The starting design is an antibody Fv modelled against the bacterial XisI protein, where it sits across two helices and their adjoining loops.

Target sequence: MDKITEYKTIVSALVTEIAEMTPADEQAETQLIIDNERGHYLLFSVGWQQNRREYLPFVHIDIQPNGRVYIQHDGTDLKIALLLVEKGIPKQDIVLAFQAPHRRHLIGEFAVA

Starting design: VH: QVQLQESGPGLVKPSETLSLTCTVSGFSVSRYAYHWVRQAPGKGLEWLGVILRNGSTYYNTPFTSRLTISVDTSKNQFSLKLSSVTAADTAVYYCARQDDFIIDHWGQGTLVTVSS VL: EIVLTQSPDFQSVTPKEKVTITCRASQSEISYLHWYQQKPDQSPKLLIKHTSELESGIPSRFSGSGSGTDFTLTINSLEAEDAATYYCQQRKLAVLTFGQGTKLEIK

A model of the two together, with the target as the first chain:
Amino acid sequence: MDKITEYKTIVSALVTEIAEMTPADEQAETQLIIDNERGHYLLFSVGWQQNRREYLPFVHIDIQPNGRVYIQHDGTDLKIALLLVEKGIPKQDIVLAFQAPHRRHLIGEFAVA
Amino acid sequence: QVQLQESGPGLVKPSETLSLTCTVSGFSVSRYAYHWVRQAPGKGLEWLGVILRNGSTYYNTPFTSRLTISVDTSKNQFSLKLSSVTAADTAVYYCARQDDFIIDHWGQGTLVTVSS
Amino acid sequence: EIVLTQSPDFQSVTPKEKVTITCRASQSEISYLHWYQQKPDQSPKLLIKHTSELESGIPSRFSGSGSGTDFTLTINSLEAEDAATYYCQQRKLAVLTFGQGTKLEIK
């Protein structure tokens, strides 16, 4: 199994588990969106909270052709980057893309691009 | 109004199975994840396990061989079974609801005593 | 596997004093930390979520702070009703961990 395929399996399993921790109701739902071909993994909260539109991506992870995993957004109570490391993705293959590029060097062991 | 209520026998004999039910009201039991937490007399909170919306279960390591958590959607309930109990299993047992990533509601707790 | 160690286990306190309770995590790479209050013969009640956010209805004398492995709960001017046991809690995916508790008694 090549590196990218392994990372897709890990990320897909993680976002699926996260989705099952969130509530399901008729007012708002968690939508799990997986594009394994292009390496996009998203969780959205979609619906209506009374009169307020709820339309919010709260997890967004991309796996780029360069073999790196980009965390575009982590709106969870979890530290997704560290969960990915525990599941076998080395820190040097993870980019904290929610940080501005010039700030990524301050984070240490994670990849900068 | 959201409520969780534990029910079951208050006394269980050693080596038998402790069986508790949490009845939920104000919402469908299928909408959330649920935890069981216990507290031995004079001791701290001990997390036992969780059942997720898809039926997947995760148990605290000391309990993996003895603990079963399940959901009955037709009765709007979820349940705990703990087999082969000893006096060390005497505790107040709480059911709890998880909303997103945090417990937002607790039952009032029920004391289960393991004694001959 | 996360271990949460609270300090102190027990403290006798005087009303109006500032009280600080600490919680140390065995790993610096875990999620937000939450605090629960449990009064005698009652269920736990969420007090502080996400390390520092007061739950609705909680008096402003309570505050939380911390990062990495070190977290604190502070009661700036203790009231008699604050005599309770306080637990910190964190999670790793579906698995929860509670600290062993800190019991506060009024002198």
């Amino acid at each position: 199994m090549d590196k990218i395929t392994e990372y897709k399996t890990i990320v897909s399993a993680l976002v699926t588990e996260i989705a099952e921790m969130t509530p399901a109701d008729e007012q708002a739902e968690t939508q799990l969106i997986i594009d394994n071909e292009r390496g996009h993994y998203l969780l959205f909260s979609v619906g209506w909270q009374q009169n307020r539109r709820e339309y919010l991506p709260f997890v967004h992870i991309d796996i780029q052709p360069n073999g790196r995993v980009y965390i575009q957004h982590d709106g969870t109570d979890l530290k997704i980057a560290l969960l990915l490391v525990e599941k076998g993705i080395p820190k040097q293959d993870i980019v904290l893309a929610f940080q501005a590029p010039h700030r990524r060097h301050l984070i240490g062991e994670f990849a900068v691009a | 109004q959201v409520q969780l209520q534990e029910s079951g026998p208050g006394l269980v004999k050693p080596s038998e199975t402790l069986s508790l039910t949490c009845t939920v009201s104000g919402f469908s039991v299928s909408r959330y994840a649920y935890h069981w937490v216990r507290q031995a007399p004079g001791k701290g909170l001990e997390w036992l396990g969780v059942i997720l919306r898809n039926g997947s279960t995760y148990y605290n390591t000391p309990f993996t061989s003895r603990l079963t958590i399940s959901v009955d959607t037709s009765k709007n309930q979820f349940s705990l079974k703990l087999s082969s109990v000893t006096a060390a299993d005497t505790a107040v047992y709480y059911c709890a609801r998880q909303d997103d990533f945090i417990i937002d509601h607790w039952g009032q707790g029920t004391l289960v005593t393991v004694s001959s | 596997e996360i271990v949460l160690t609270q300090s102190p286990d027990f403290q006798s306190v005087t009303p109006k004093e500032k009280v600080t309770i600490t919680c140390r995590a065995s790993q610096s790479e875990i999620s937000y930390l939450h605090w629960y209050q449990q009064k005698p013969d009652q269920s736990p009640k969420l007090l502080i979520k996400h390390t520092s956010e007061l739950e609705s209805g909680i008096p402003s004398r309570f505050s939380g702070s911390g990062s990495g492995t070190d977290f604190t709960l502070t009661i700036n001017s203790l009231e008699a009703e604050d005599a309770a046991t306080y637990y910190c809690q964190q999670r790793k995916l579906a698995v929860l961990t509670f600290g062993q508790g800190t019991k506060l008694e009024i002198k």

HC and LC mark the binder's heavy and light chains, each numbered sequentially rather than by an antibody scheme. HC Arg31 and HC Arg53 hydrogen-bond to target backbone between Ala19 and Ala24, while HC Phe101 nestles among target residues including Ile18, Met21 and Leu78. LC Leu93 lies against both helices, LC Lys92 forms a salt bridge with target Glu86, and the first LC loop meets target Asp77.

Nothing here is measured: the structures are predicted, and each effect comes from comparing computed interfaces. Each variant is built on the baseline, the best design so far.

True or false: HC Arg31 to Ser with LC Arg91 to Gln changes binding very little? True, according to the prediction. HC Ser31 gives up the salt bridge to target Asp25 but keeps the hydrogen bonds to the backbone of target Ala24. LC Gln91 leaves target Leu78 and only grazes Met21, while HC Arg53 gains a backbone hydrogen bond with target Glu20. Neither mutation is kept.

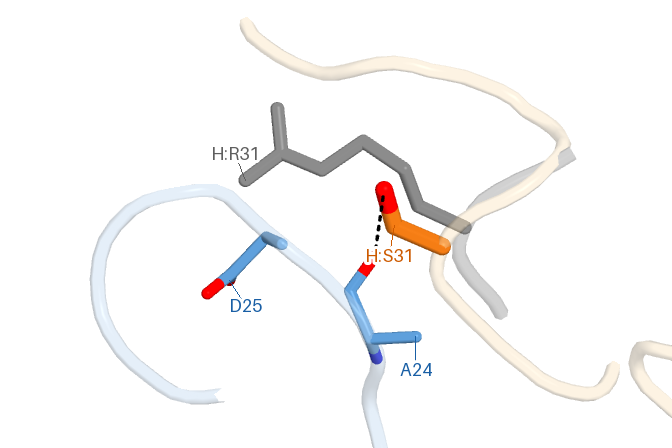
HC Arg31 to Ser, with the old side chain gray, the new one orange, and target Ala24 and Asp25 blue. These views use one predicted model apiece and draw its polar contacts as dashes; a bond that most other predictions lack is treated as absent in the text.

Would you expect the variant with HC Arg31 to Ser and LC Tyr32 to Ser to bind less or more avidly than the baseline? More avidly, by prediction. LC Tyr32 simply rests against target Asp77, whereas serine also hydrogen-bonds to it, so a short hydroxyl side chain may suit this carboxylate. HC Ser31 still holds target Ala24, and HC Tyr32 picks up a hydrogen bond to target Asp25, perhaps offsetting the lost salt bridge. Neither mutation is tested alone, and both enter the baseline.

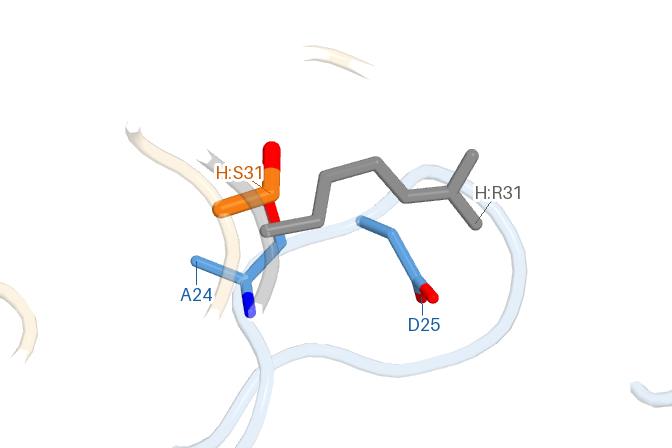
HC Arg31 to Ser beside target Ala24 and Asp25.

Is the variant with HC Asp100 to Gly and LC Arg91 to Tyr worse at binding than the baseline? Yes, it is predicted to be far worse, with no reliable placement on the target. In the baseline, HC Asp100 only brushes target Pro23, and LC Arg91 leans on target Leu78. Glycine may loosen the third HC loop, or a rigid ring may fit poorly where arginine can bend.

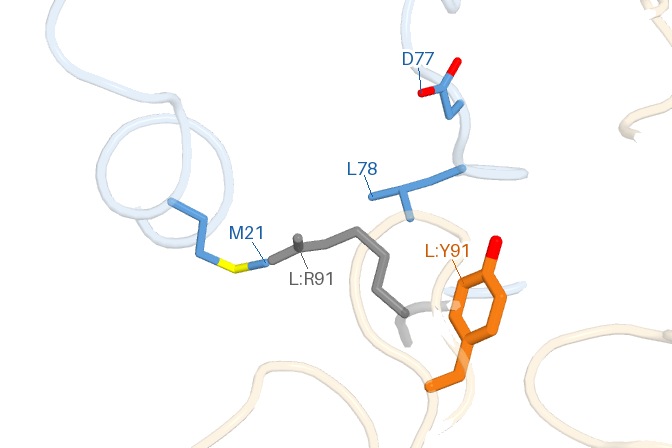
LC Arg91 to Tyr near target Met21, Asp77 and Leu78.

Could HC Arg53 to Tyr with HC Gln98 to Leu weaken the interaction? Yes, it is expected to weaken it greatly, and the binding position becomes uncertain. HC Arg53 hydrogen-bonds to the target backbone at Ala19 and Thr22, and HC Gln98 does so at Met21. Tyrosine cannot reproduce arginine's array of donors and leucine's side chain has none, so that backbone may be left without partners.

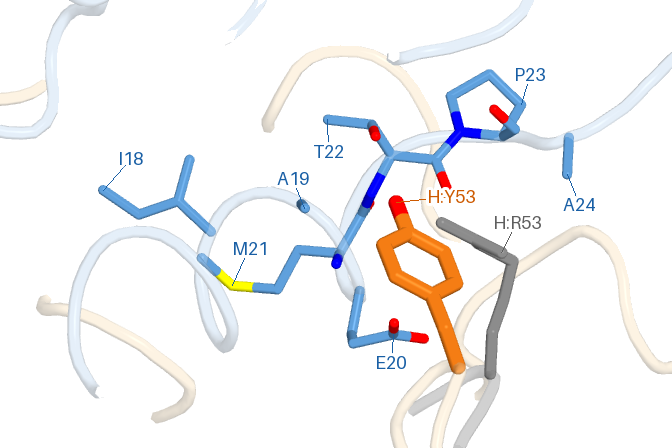
HC Arg53 to Tyr, overlaid on the baseline pose along target Ile18 through Ala24.

Is HC Gln98 to Glu with LC Ser32 to Lys harmful or helpful? Very harmful, according to the prediction, which yields no dependable complex. Glutamate lacks the amide donor that glutamine can offer the backbone of target Met21. Lysine might seem a natural partner for target Asp77, but it is much longer than the serine bonded there. Either change could be responsible.

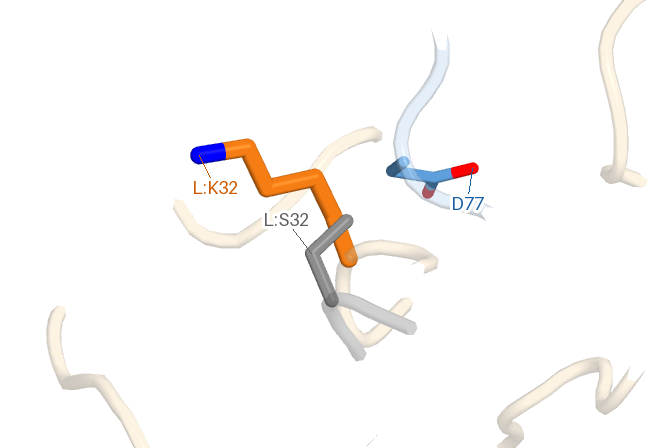
LC Ser32 to Lys, overlaid on the baseline pose beside target Asp77.

What happens to affinity when HC Phe101 to Leu and LC Ser32 to Tyr are introduced? Predicted affinity falls sharply, and no convincing pose emerges. HC Phe101 spans target Ile18, Met21, Thr22, Thr76 and Leu78, and leucine may be too small to fill that space. Tyrosine at LC position 32 still allows docking in the starting design, so suspicion falls mainly on the loss of phenylalanine.

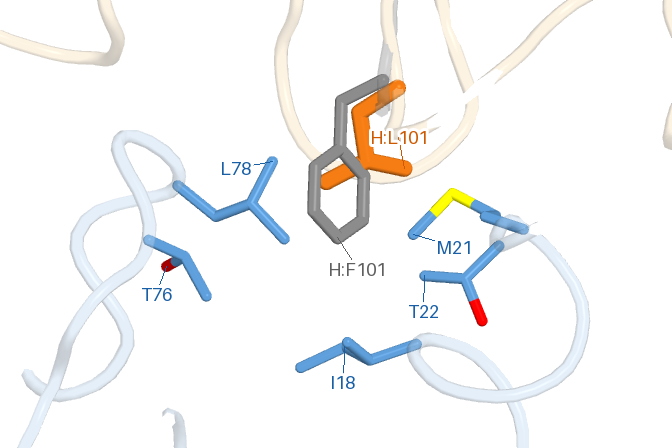
HC Phe101 to Leu, overlaid on the baseline pose among target Ile18, Met21 and Leu78.

True or false: HC Ser31 to Gly with HC Leu52 to Val changes binding very little? False; modelled binding deteriorates severely, leaving the new contacts unknown. In the baseline, HC Ser31 bonds to target Ala24, and HC Leu52 covers target Glu20 and Met21. Glycine removes the side chain and adds flexibility, while the shorter valine may fail to reach the helix.

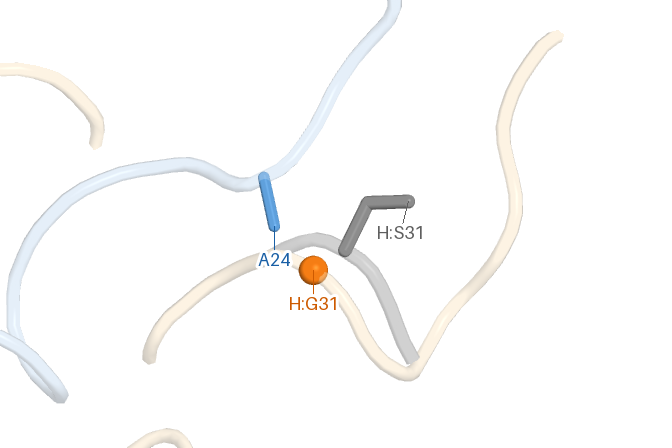
HC Ser31 to Gly, overlaid on the baseline pose beside target Ala24.

Does the variant with HC Ser31 to Arg and HC Gln98 to Asp bind less or more avidly than the baseline? About equally, as computed. HC Arg31 keeps the bonds to target Ala24, while HC Asp98 touches target Met21 without bonding to its backbone. That bond therefore looks dispensable, although new contacts from LC Ser31 to target Leu78 and Lys79 may compensate. The baseline stands.

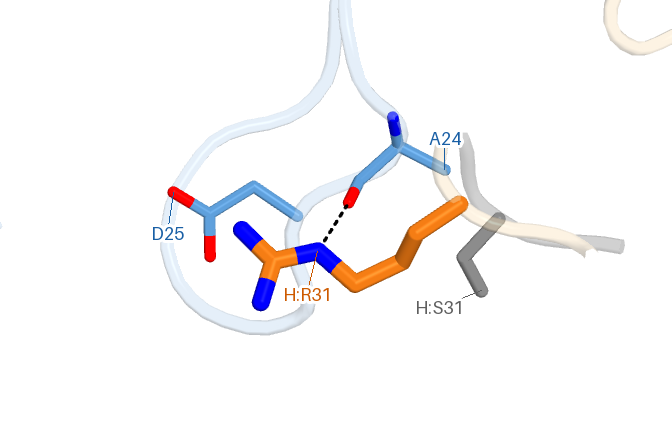
HC Ser31 to Arg beside target Ala24 and Asp25.

Is the variant with HC Tyr58 to His and LC Leu93 to Asn a worse binder than the baseline? Yes, far worse in the prediction, which cannot settle on a pose. HC Tyr58 hydrogen-bonds to target Glu17, and LC Leu93 lies against target Leu14, Glu17 and Met21. Polar asparagine probably suits this largely greasy helix face poorly, and histidine may also disturb the bond to the glutamate.

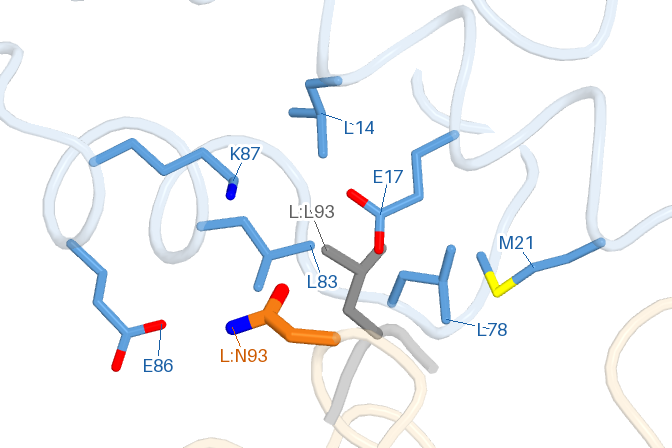
LC Leu93 to Asn, overlaid on the baseline pose near target Leu14, Glu17, Met21 and Leu83.

Could HC Phe101 to Thr with LC Ser28 to Tyr weaken the interaction? Yes, a large loss is predicted, with no trustworthy docking. LC Ser28 has no consistent target contact, so the likelier cause is that small, polar threonine cannot replace a ring lodged among target Ile18, Met21 and Leu78.

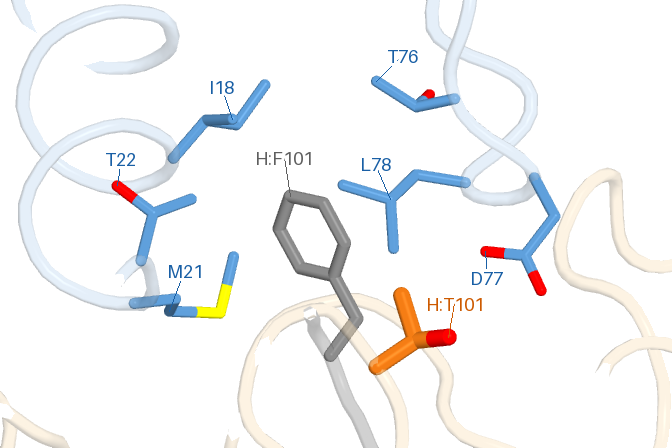
HC Phe101 to Thr, overlaid on the baseline pose among target Ile18, Met21 and Leu78.

Is LC His50 to Pro with LC Ala94 to Ser harmful or helpful? Very helpful, the prediction suggests. LC Ala94 hardly reaches the target, but serine adds a hydroxyl and hydrogen-bonds to target Glu17. Its neighbours also gain packing, LC Leu93 against target Ile18 and LC Lys92 against target Glu86. LC Pro50 stays against target Asp77 without histidine's hydrogen bond, and HC Gln98 loses its bond to target Met21. A better-seated third LC loop plausibly outweighs these losses. Both mutations join the baseline.

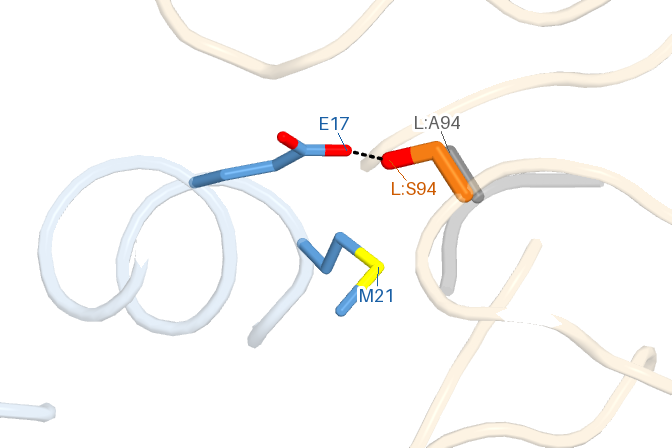
LC Ala94 to Ser beside target Glu17 and Met21.

What happens to affinity with HC Ser31 to Tyr and LC Lys92 to His? Computed affinity holds about steady. HC Tyr31 retains the backbone-to-backbone bond with target Ala24 and reaches target Glu26 with a new hydrogen bond. LC His92 exchanges the salt bridge to target Glu86 for a hydrogen bond and also touches target Leu83. These look like even trades, and neither is carried forward.

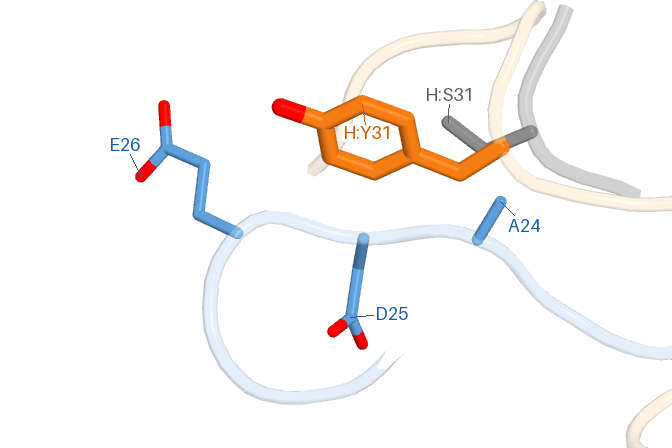
HC Ser31 to Tyr beside target Ala24, Asp25 and Glu26.

True or false: HC Ser56 to Thr with LC Pro50 to His changes binding very little? True; predicted binding is similar, and the baseline stays. Neither side chain at HC position 56 steadily engages the target, and LC His50 restores its hydrogen bond to target Asp77. Since removing the proline makes so little difference, LC Ser94 is the likelier source of the earlier gain.

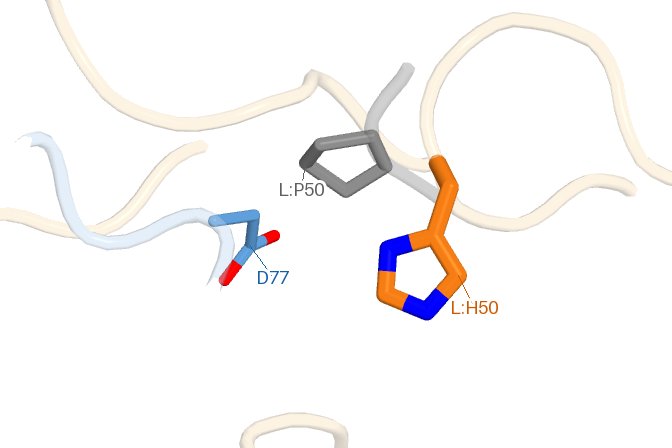
LC Pro50 to His beside target Asp77.

Would you expect the variant with HC Arg53 to Lys and LC Leu93 to Tyr to bind less or more avidly than the baseline? Far less avidly, as modelled, and its placement is unreliable. Lysine keeps the charge that pairs with target Glu20, but probably cannot also bond to the target backbone at Ala19 and Thr22 as arginine does. LC Leu93 fits among target Leu14, Glu17, Ile18 and Leu83, where tyrosine may be too bulky.

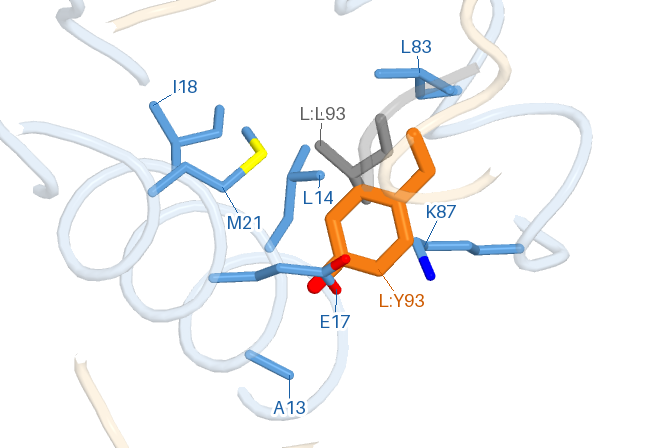
LC Leu93 to Tyr, overlaid on the baseline pose near target Leu14, Glu17, Ile18 and Leu83.

Is the variant with HC Tyr58 to Asn and LC Ser32 to Lys worse at binding than the baseline? Yes, it is predicted to be worse. HC Asn58 keeps a hydrogen bond to target Glu17 but loses the packing that tyrosine supplies. LC Ser32 only skims target Asp77 in this baseline, and lysine adds packing and a backbone hydrogen bond there, but no salt bridge. The missing ring or the cost of accommodating lysine may outweigh those additions.

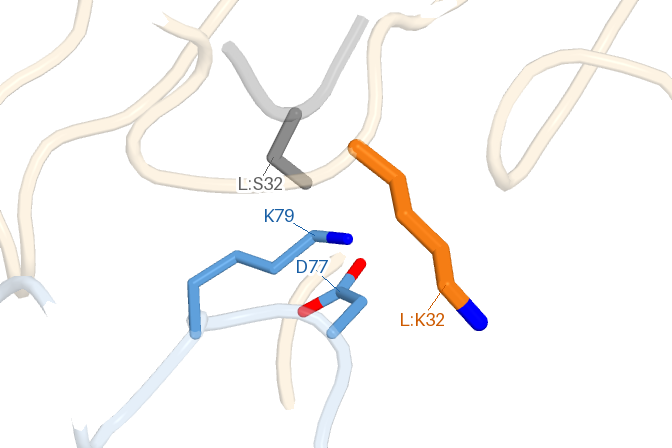
LC Ser32 to Lys beside target Asp77 and Lys79.

Could HC Asp99 to Thr with LC Arg91 to Ser weaken the interaction? Yes, the computed interaction is weaker. Both residues at HC position 99 merely graze target Pro23, while LC Ser91 loses arginine's contact with target Leu78. Glutamine also gives up that contact in an earlier variant with no net penalty, so the contacts do not fully explain this result.

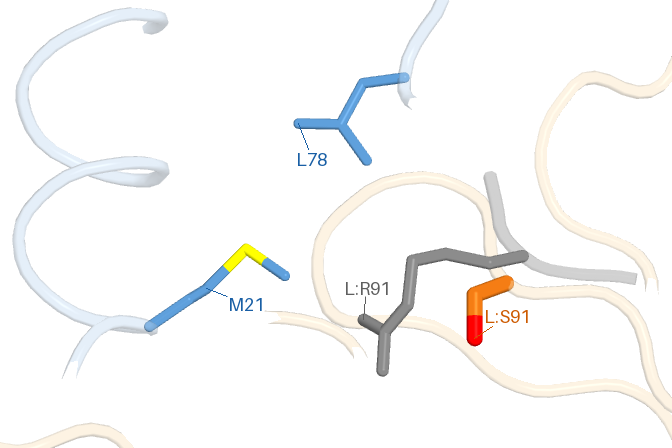
LC Arg91 to Ser near target Met21 and Leu78.

Is HC Tyr32 to Asp with HC Phe101 to Tyr harmful or helpful? Very harmful in the prediction, which finds no secure pose. Aspartate removes the ring resting on target Pro23 and puts negative charge near target Asp25. Tyrosine keeps a ring at HC position 101, but may push its hydroxyl into a mostly nonpolar site. Either could account for the loss.

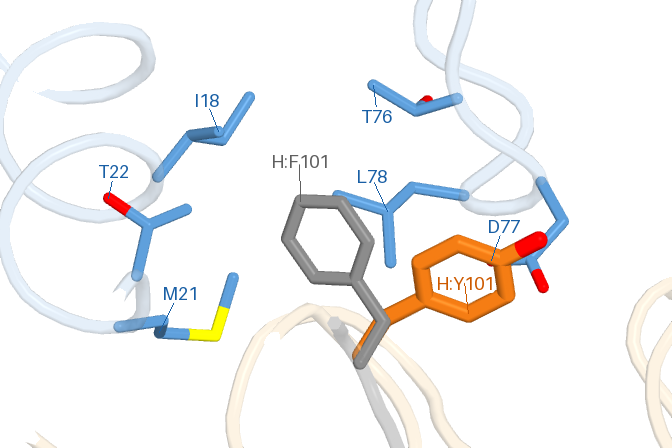
HC Phe101 to Tyr, overlaid on the baseline pose among target Ile18, Met21 and Leu78.

The best design overall carries HC Arg31 to Ser, LC Tyr32 to Ser, LC His50 to Pro and LC Ala94 to Ser. It is predicted to bind far better than the starting design, with a confidently modelled interface.

Final design: VH: QVQLQESGPGLVKPSETLSLTCTVSGFSVSSYAYHWVRQAPGKGLEWLGVILRNGSTYYNTPFTSRLTISVDTSKNQFSLKLSSVTAADTAVYYCARQDDFIIDHWGQGTLVTVSS VL: EIVLTQSPDFQSVTPKEKVTITCRASQSEISSLHWYQQKPDQSPKLLIKPTSELESGIPSRFSGSGSGTDFTLTINSLEAEDAATYYCQQRKLSVLTFGQGTKLEIK

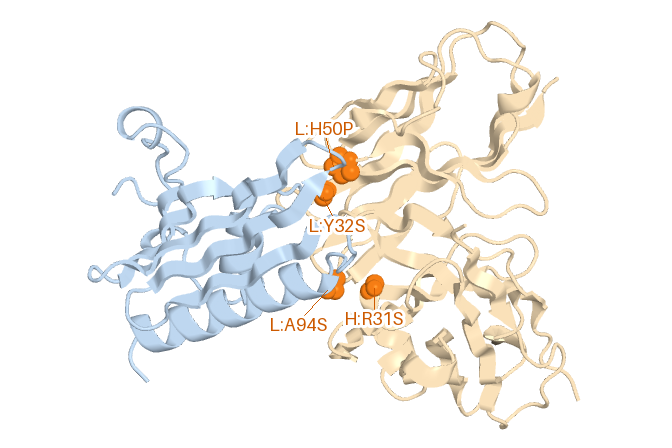
The whole final complex, with the target pale blue, the binder pale orange, and the side chains that differ from the start as orange spheres.

The predictions favor a closely fitted nonpolar core, with phenylalanine at HC position 101 against target Ile18, Met21 and Leu78, and leucine at LC position 93 between the two helices. Around it, they favor partners for the target's acids and backbone: HC Arg53 for target Glu20 and the adjoining loop, the hydroxyls of HC Tyr58 and LC Ser94 for target Glu17, and lysine or histidine at LC position 92 for target Glu86. Small serine appears to suit LC position 32, near target Asp77. There is more freedom at HC position 31, which accepts serine, arginine or tyrosine, and at LC position 50, which accepts histidine or proline.

The predictions disfavor changing the size or polarity of the two core residues, replacing HC Arg53 or HC Tyr58, placing lysine at LC position 32, and introducing glycine at HC position 31 or 100. Because every variant carries two mutations, each of these preferences remains an inference.